# Substitutions in a minibinder against orotate phosphoribosyltransferase

The target is orotate phosphoribosyltransferase from Planctomycetota.

Target sequence: MTRDQLVKRVKDVAYLEGDFVLRSGKRSKYYLDKYLFETQPDILKALGEEFAKYVTDDVTLIAGAELGGVALAAATAMQAEKPWIIVRNSKKDYGTSKMVEGVLKETDVVLLVEDIATTGGQVCEAAKIITDAGAKVKKIVSVIDRKQGARENITDAGFDFDSIMTKEDLGITE

Starting binder: LLDALLAGENVTVVPRADLPRTIAEALARLERFGGRFKLVDVREEPAPDGSTVTVLAFEVVEKDPEEAAYLVLRFRATDSLQ

All structures and outcomes here are computed, not measured in the lab.

## Mutant 1: F33→Y, A68→V, R74→W

In this model, these substitutions appear to leave the binder far worse at binding the target. Originally, binder F33 nestles among target A14, L16, Y31, D33 and L36, binder A68 rests on target F20 and Y31, and binder R74 forms a salt bridge with target D19. Tryptophan cannot replace that charge, and the other changes may crowd their sites, but there is no reliable structure to check. The starting design stays.

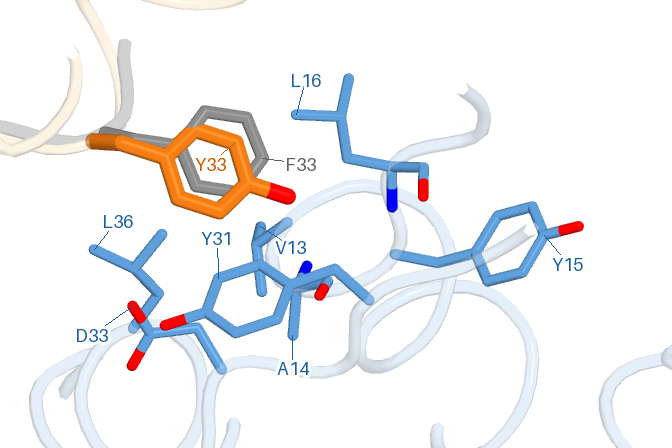
Binder F33→Y near target L16, Y31 and D33, with the old side chain gray, the new one orange and target residues blue. The close-ups each come from a single predicted structure, whose polar contacts are dashed; the discussion ignores those that don't recur across predictions.

## Mutant 2: K63→D, E66→D

The short version for this pair: likely better binding. Neither original loop residue holds a steady target contact. Binder D63 still has none, but D66 hydrogen-bonds to target T119, perhaps because the shorter side chain positions its carboxylate better. Both substitutions carry forward.

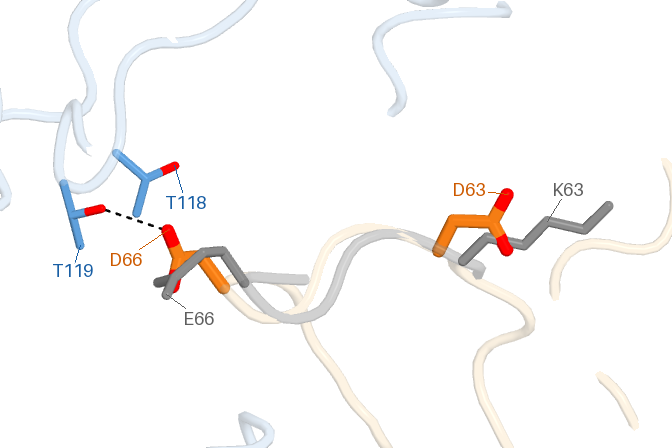
Binder E66→D and K63→D with target T118 and T119.

## Mutant 3: L5→Y, F37→V, A69→V

Predicted affinity for this variant is far lower than for the best design so far. Beforehand, binder L5 only grazes the target, A69 shares a backbone hydrogen bond with target V21, and binder F37 covers target L16, F20 and Y31. Valine may be too small for that hydrophobic patch, though the mutant cannot be placed with confidence.

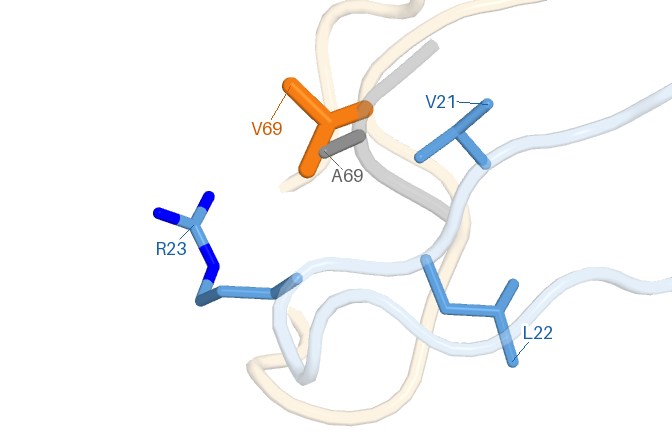
Binder A69→V with target V21, L22 and R23.

## Mutant 4: A4→G, E62→P, A68→G

This set appears to weaken binding in the model. Binder G4 loses alanine's backbone hydrogen bond to target R27, binder P62 gives up hydrogen bonds to target R23 and Y31, and binder G68 no longer rests on target F20 and Y31. The salt bridge from binder D64 to target K34 also goes. Glycine and proline both alter backbone preferences, so the loop may be shifting.

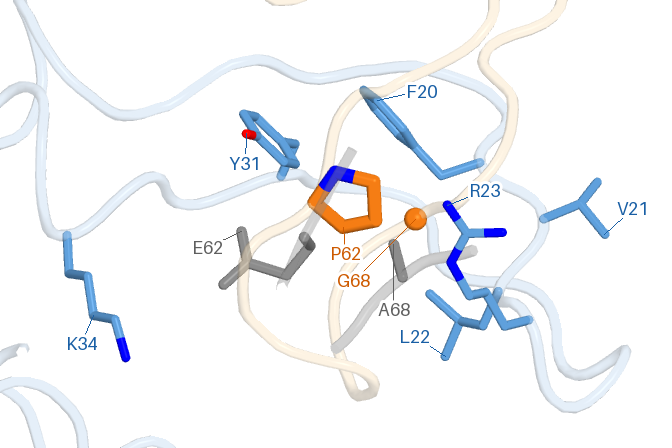
Binder A68→G and E62→P with target F20, R23, Y31 and K34.

## Mutant 5: N10→M, A57→L, A69→G

The short version here: binding is predicted to improve. Where binder N10 only brushed the surface, the longer M10 lies against target E17, G18, D19 and K29. Binder L57 makes no steady contact, and G69 loses the backbone bond to target V21.

The contacts nearby rearrange too. Binder A68 takes over backbone bonding to target R23 from binder E62 and E67, binder V60 reaches target F20, and binder D66 releases target T119. Better packing plausibly outweighs the losses. All three substitutions carry forward.

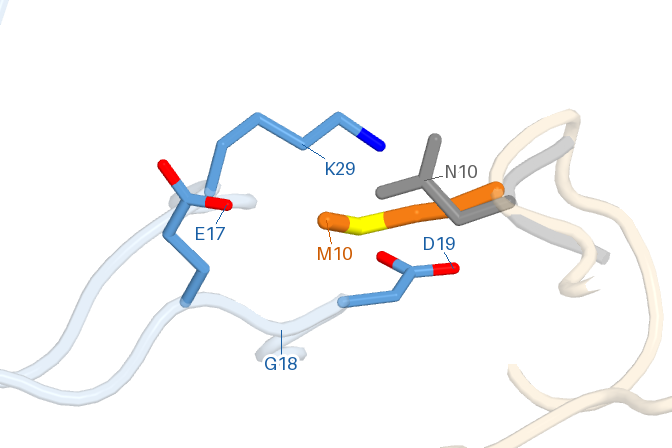
Binder N10→M with target E17, G18, D19 and K29.

## Mutant 6: V60→M, D64→G, Y70→N

Against the best design so far, computed affinity is lower. Binder M60 extends beyond target F20 to L22 and Y31, while binder N70 keeps the backbone bond to target V21. However, binder G64 drops a faint contact with target Q122, and binder R36 comes off target Y31. The extra reach may not repay the disturbance around it.

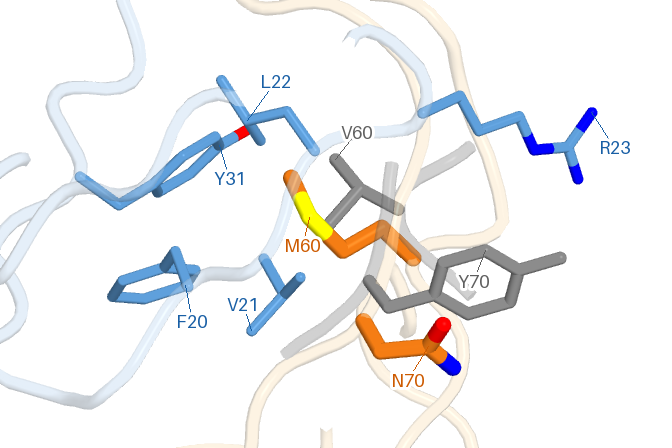
Binder V60→M and Y70→N with target F20, V21, L22 and Y31.

## Mutant 7: A68→D, G69→M, Y70→F

In this model, the binder ends up neither better nor worse at binding. Binder D68 adds a salt bridge to target R23, binder M69 settles against target F20, L22 and Y31, and binder F70 retains the backbone bond. Meanwhile, binder R29 and L30 leave target L16, which may cancel the gains. These substitutions are not kept.

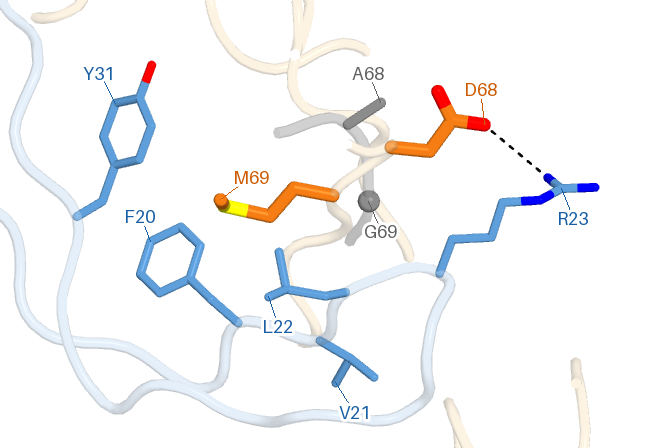
Binder G69→M and A68→D with target F20, L22, R23 and Y31.

## Mutant 8: F37→L, V60→I, E67→R

In short, expect worse binding. Binder I60 adds contact with target Y31, and binder R67 hydrogen-bonds to the backbone of target L32 and leans on target T118. But binder L37 merely skims target L16 and misses F20 and Y31. Leucine seems a poor stand-in for the broad aromatic ring.

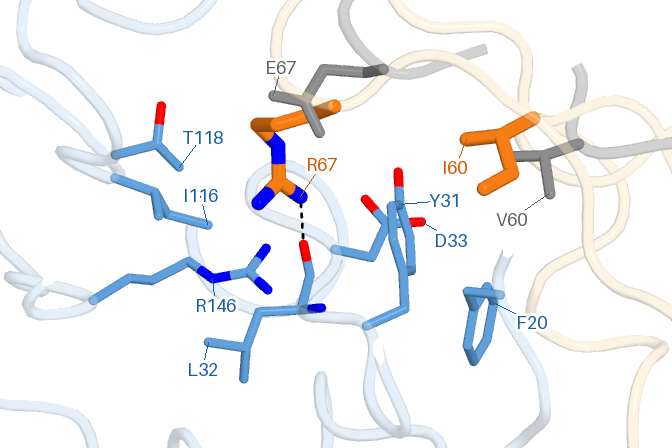
Binder E67→R and V60→I with target F20, Y31, L32 and T118.

## Mutant 9: F37→I, R74→Y

This variant's predicted affinity falls below that of the best design so far. Binder I37 holds only target Y31, and neutral binder Y74 cannot keep the salt bridge to target D19. New hydrogen bonds from binder R32 to the target backbone at D12 and V13 apparently fail to compensate.

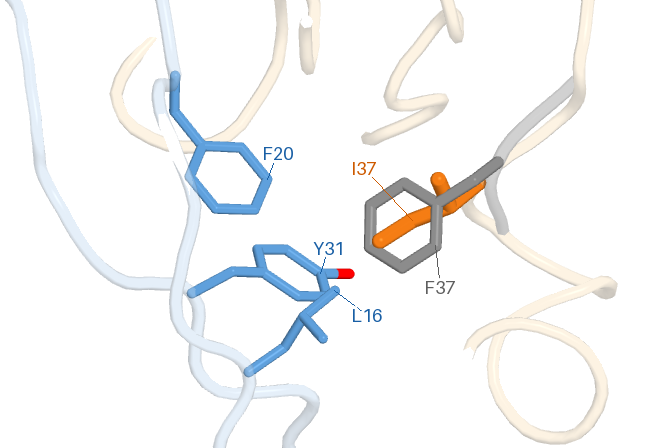
Binder F37→I with target L16, F20 and Y31.

## Mutant 10: M10→N, E59→F

As modelled, this pair leaves the binder far worse at binding. Restoring binder N10 sacrifices methionine's close fit, leaving only light contact with target G18 and D19. Binder F59 loses glutamate's salt bridge to target R23 and offers no steady contact in return. Either loss could explain the drop.

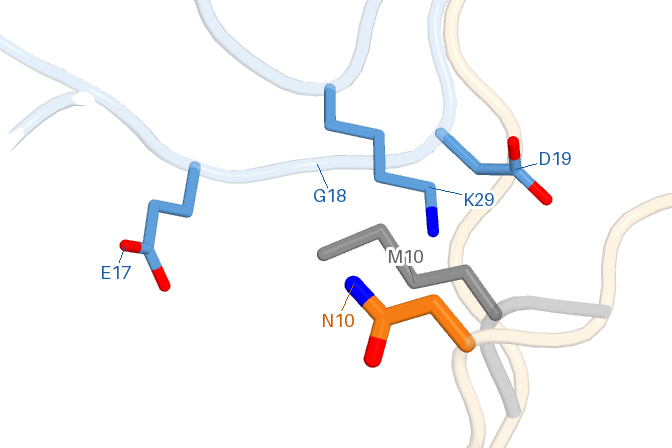
Binder M10→N with target E17, G18, D19 and K29.

## Mutant 11: D66→N, A68→L

The short version: much worse predicted binding. Binder position 66 makes only glancing contact either way. Binder L68, though, loses alanine's backbone bond and close fit with target R23. A bulky, branched hydrophobic side chain may not suit this loop geometry, although the lost charge at 66 could also matter.

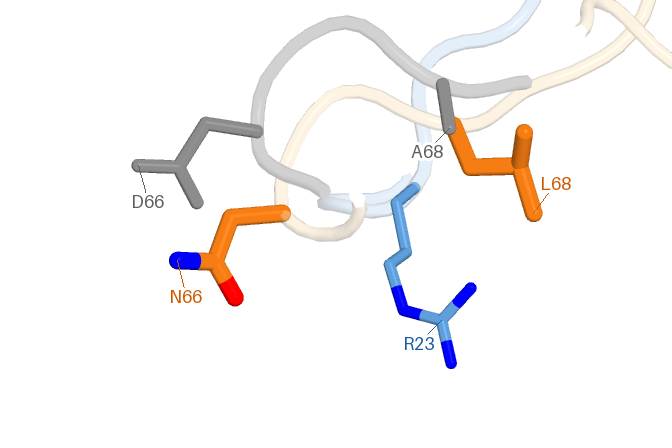
Binder A68→L and D66→N with target R23.

## Mutant 12: F37→L, E59→K, A68→D

Computed affinity is far below that of the best design so far. Binder L37 again abandons most of the hydrophobic patch, and K59 replaces the salt-bridge partner of target R23 with a positive charge. Binder D68 keeps the backbone bond to that arginine, this time without a salt bridge. Since mutant 7 tolerates D68, the other two substitutions are likelier culprits.

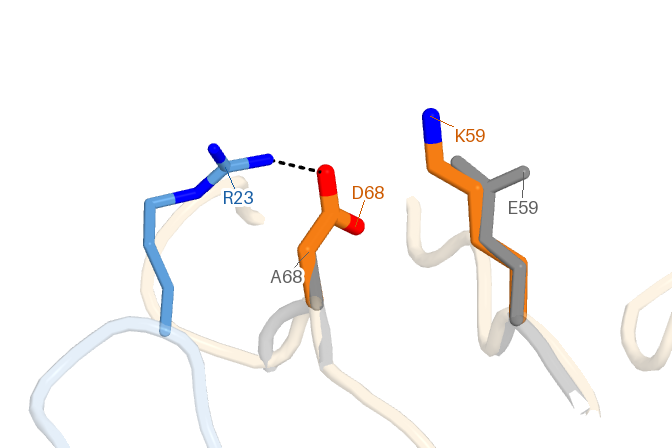
Binder A68→D and E59→K with target R23.

## Mutant 13: G8→H, F37→M, D66→W

In the model, this combination appears to weaken binding greatly. Binder M37 retains target F20 and Y31 but loses L16. Binder H8 has no steady contact, and W66 only brushes target L22 and T119. Binder R29, F33 and R36 also shed contacts, suggesting a disturbance that spreads into the second helix.

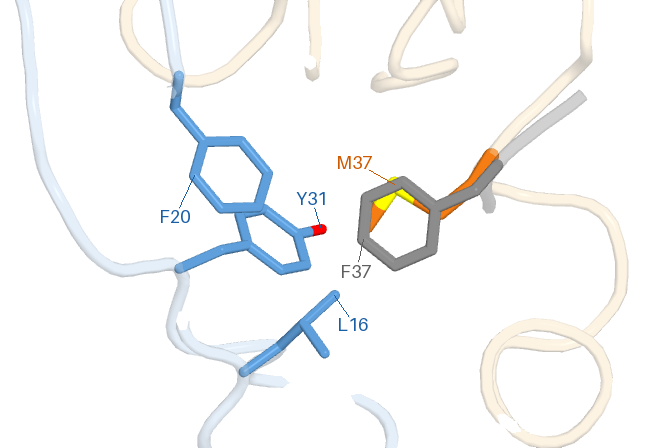
Binder F37→M with target L16, F20 and Y31.

## Mutant 14: F33→K, L71→Q, V72→S

In short, far worse binding is expected. Binder K33 puts a charge where phenylalanine occupied a largely hydrophobic site, and polar Q71 replaces a leucine lying on target G18 and F20. Serine may also destabilize the strand where binder V72 bonds to the backbone of target D19. With no trustworthy pose, these explanations remain guesses.

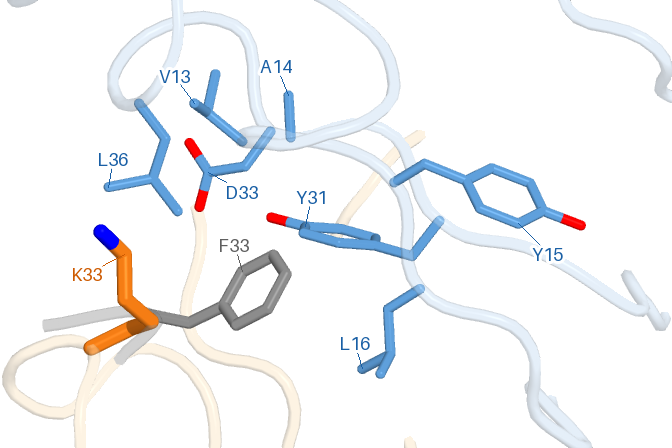
Binder F33→K laid onto the earlier design's pose, with target A14, L16, Y31, D33 and L36.

## Mutant 15: L5→I, R29→E, L73→Q

Predicted affinity is higher than for the best design so far. The substituted residues' contacts do not explain it: binder I5 and E29 loosen their hold on target V21 and L16, respectively, and binder position 73 still has no steady contact. The benefit may be indirect, since binder R32 now hydrogen-bonds to the target backbone at V13 and Y15. All three substitutions carry forward.

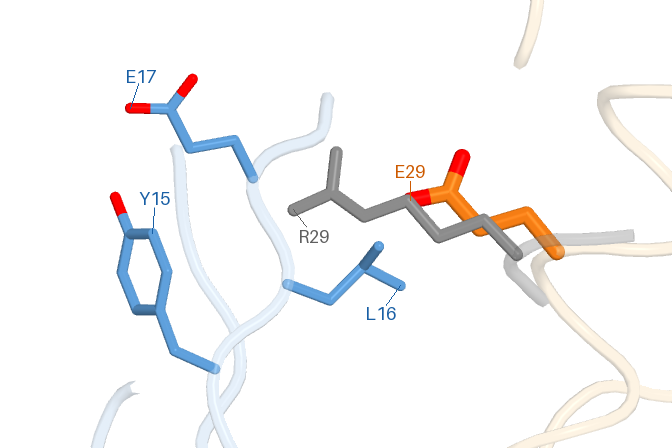
Binder R29→E with target Y15, L16 and E17.

## The overall best design

Mutant 15 comes out on top, carrying L5→I, N10→M, R29→E, A57→L, K63→D, E66→D, A69→G and L73→Q. It is predicted to bind far better than the starting binder, with a confidently modelled interface.

Final sequence: LLDAILAGEMVTVVPRADLPRTIAEALAELERFGGRFKLVDVREEPAPDGSTVTVLLFEVVEDDPDEAGYLVQRFRATDSLQ

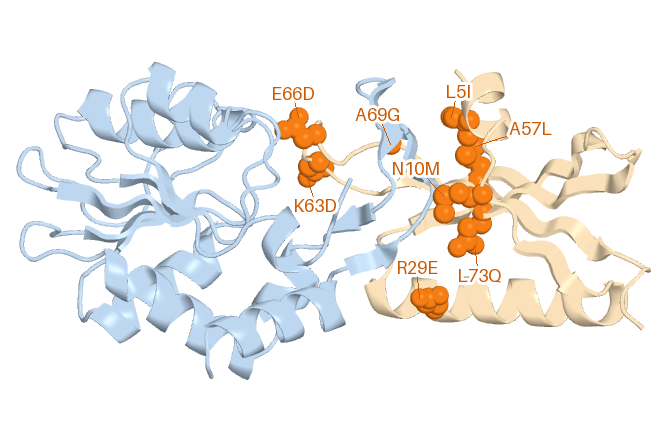
The final complex, with the target pale blue, the binder pale orange and side chains that differ from the start as orange spheres.

## What this target wants

The predictions favor hydrophobic cover over target L16, F20 and Y31, supplied by binder F33 and F37 with help from L30, V60 and L71. Every mutant replacing either phenylalanine fares worse, though always alongside other substitutions.

They also favor backbone pairing of binder A68, Y70 and V72 with target R23, V21 and D19. At binder position 68, alanine fits and aspartate seems tolerable, while glycine, valine and leucine appear only in poorer mutants.

Around that core, the favored binder has a long nonpolar side chain at position 10, R32 reaching the target backbone, and R36 and R74 pairing with target D33 and D19. Binder E59 also looks worth keeping, although its salt bridge is not among the final contacts. The predictions argue against removing these complementary charges, or adding bulk that gains local contacts at the expense of the central hydrophobic patch.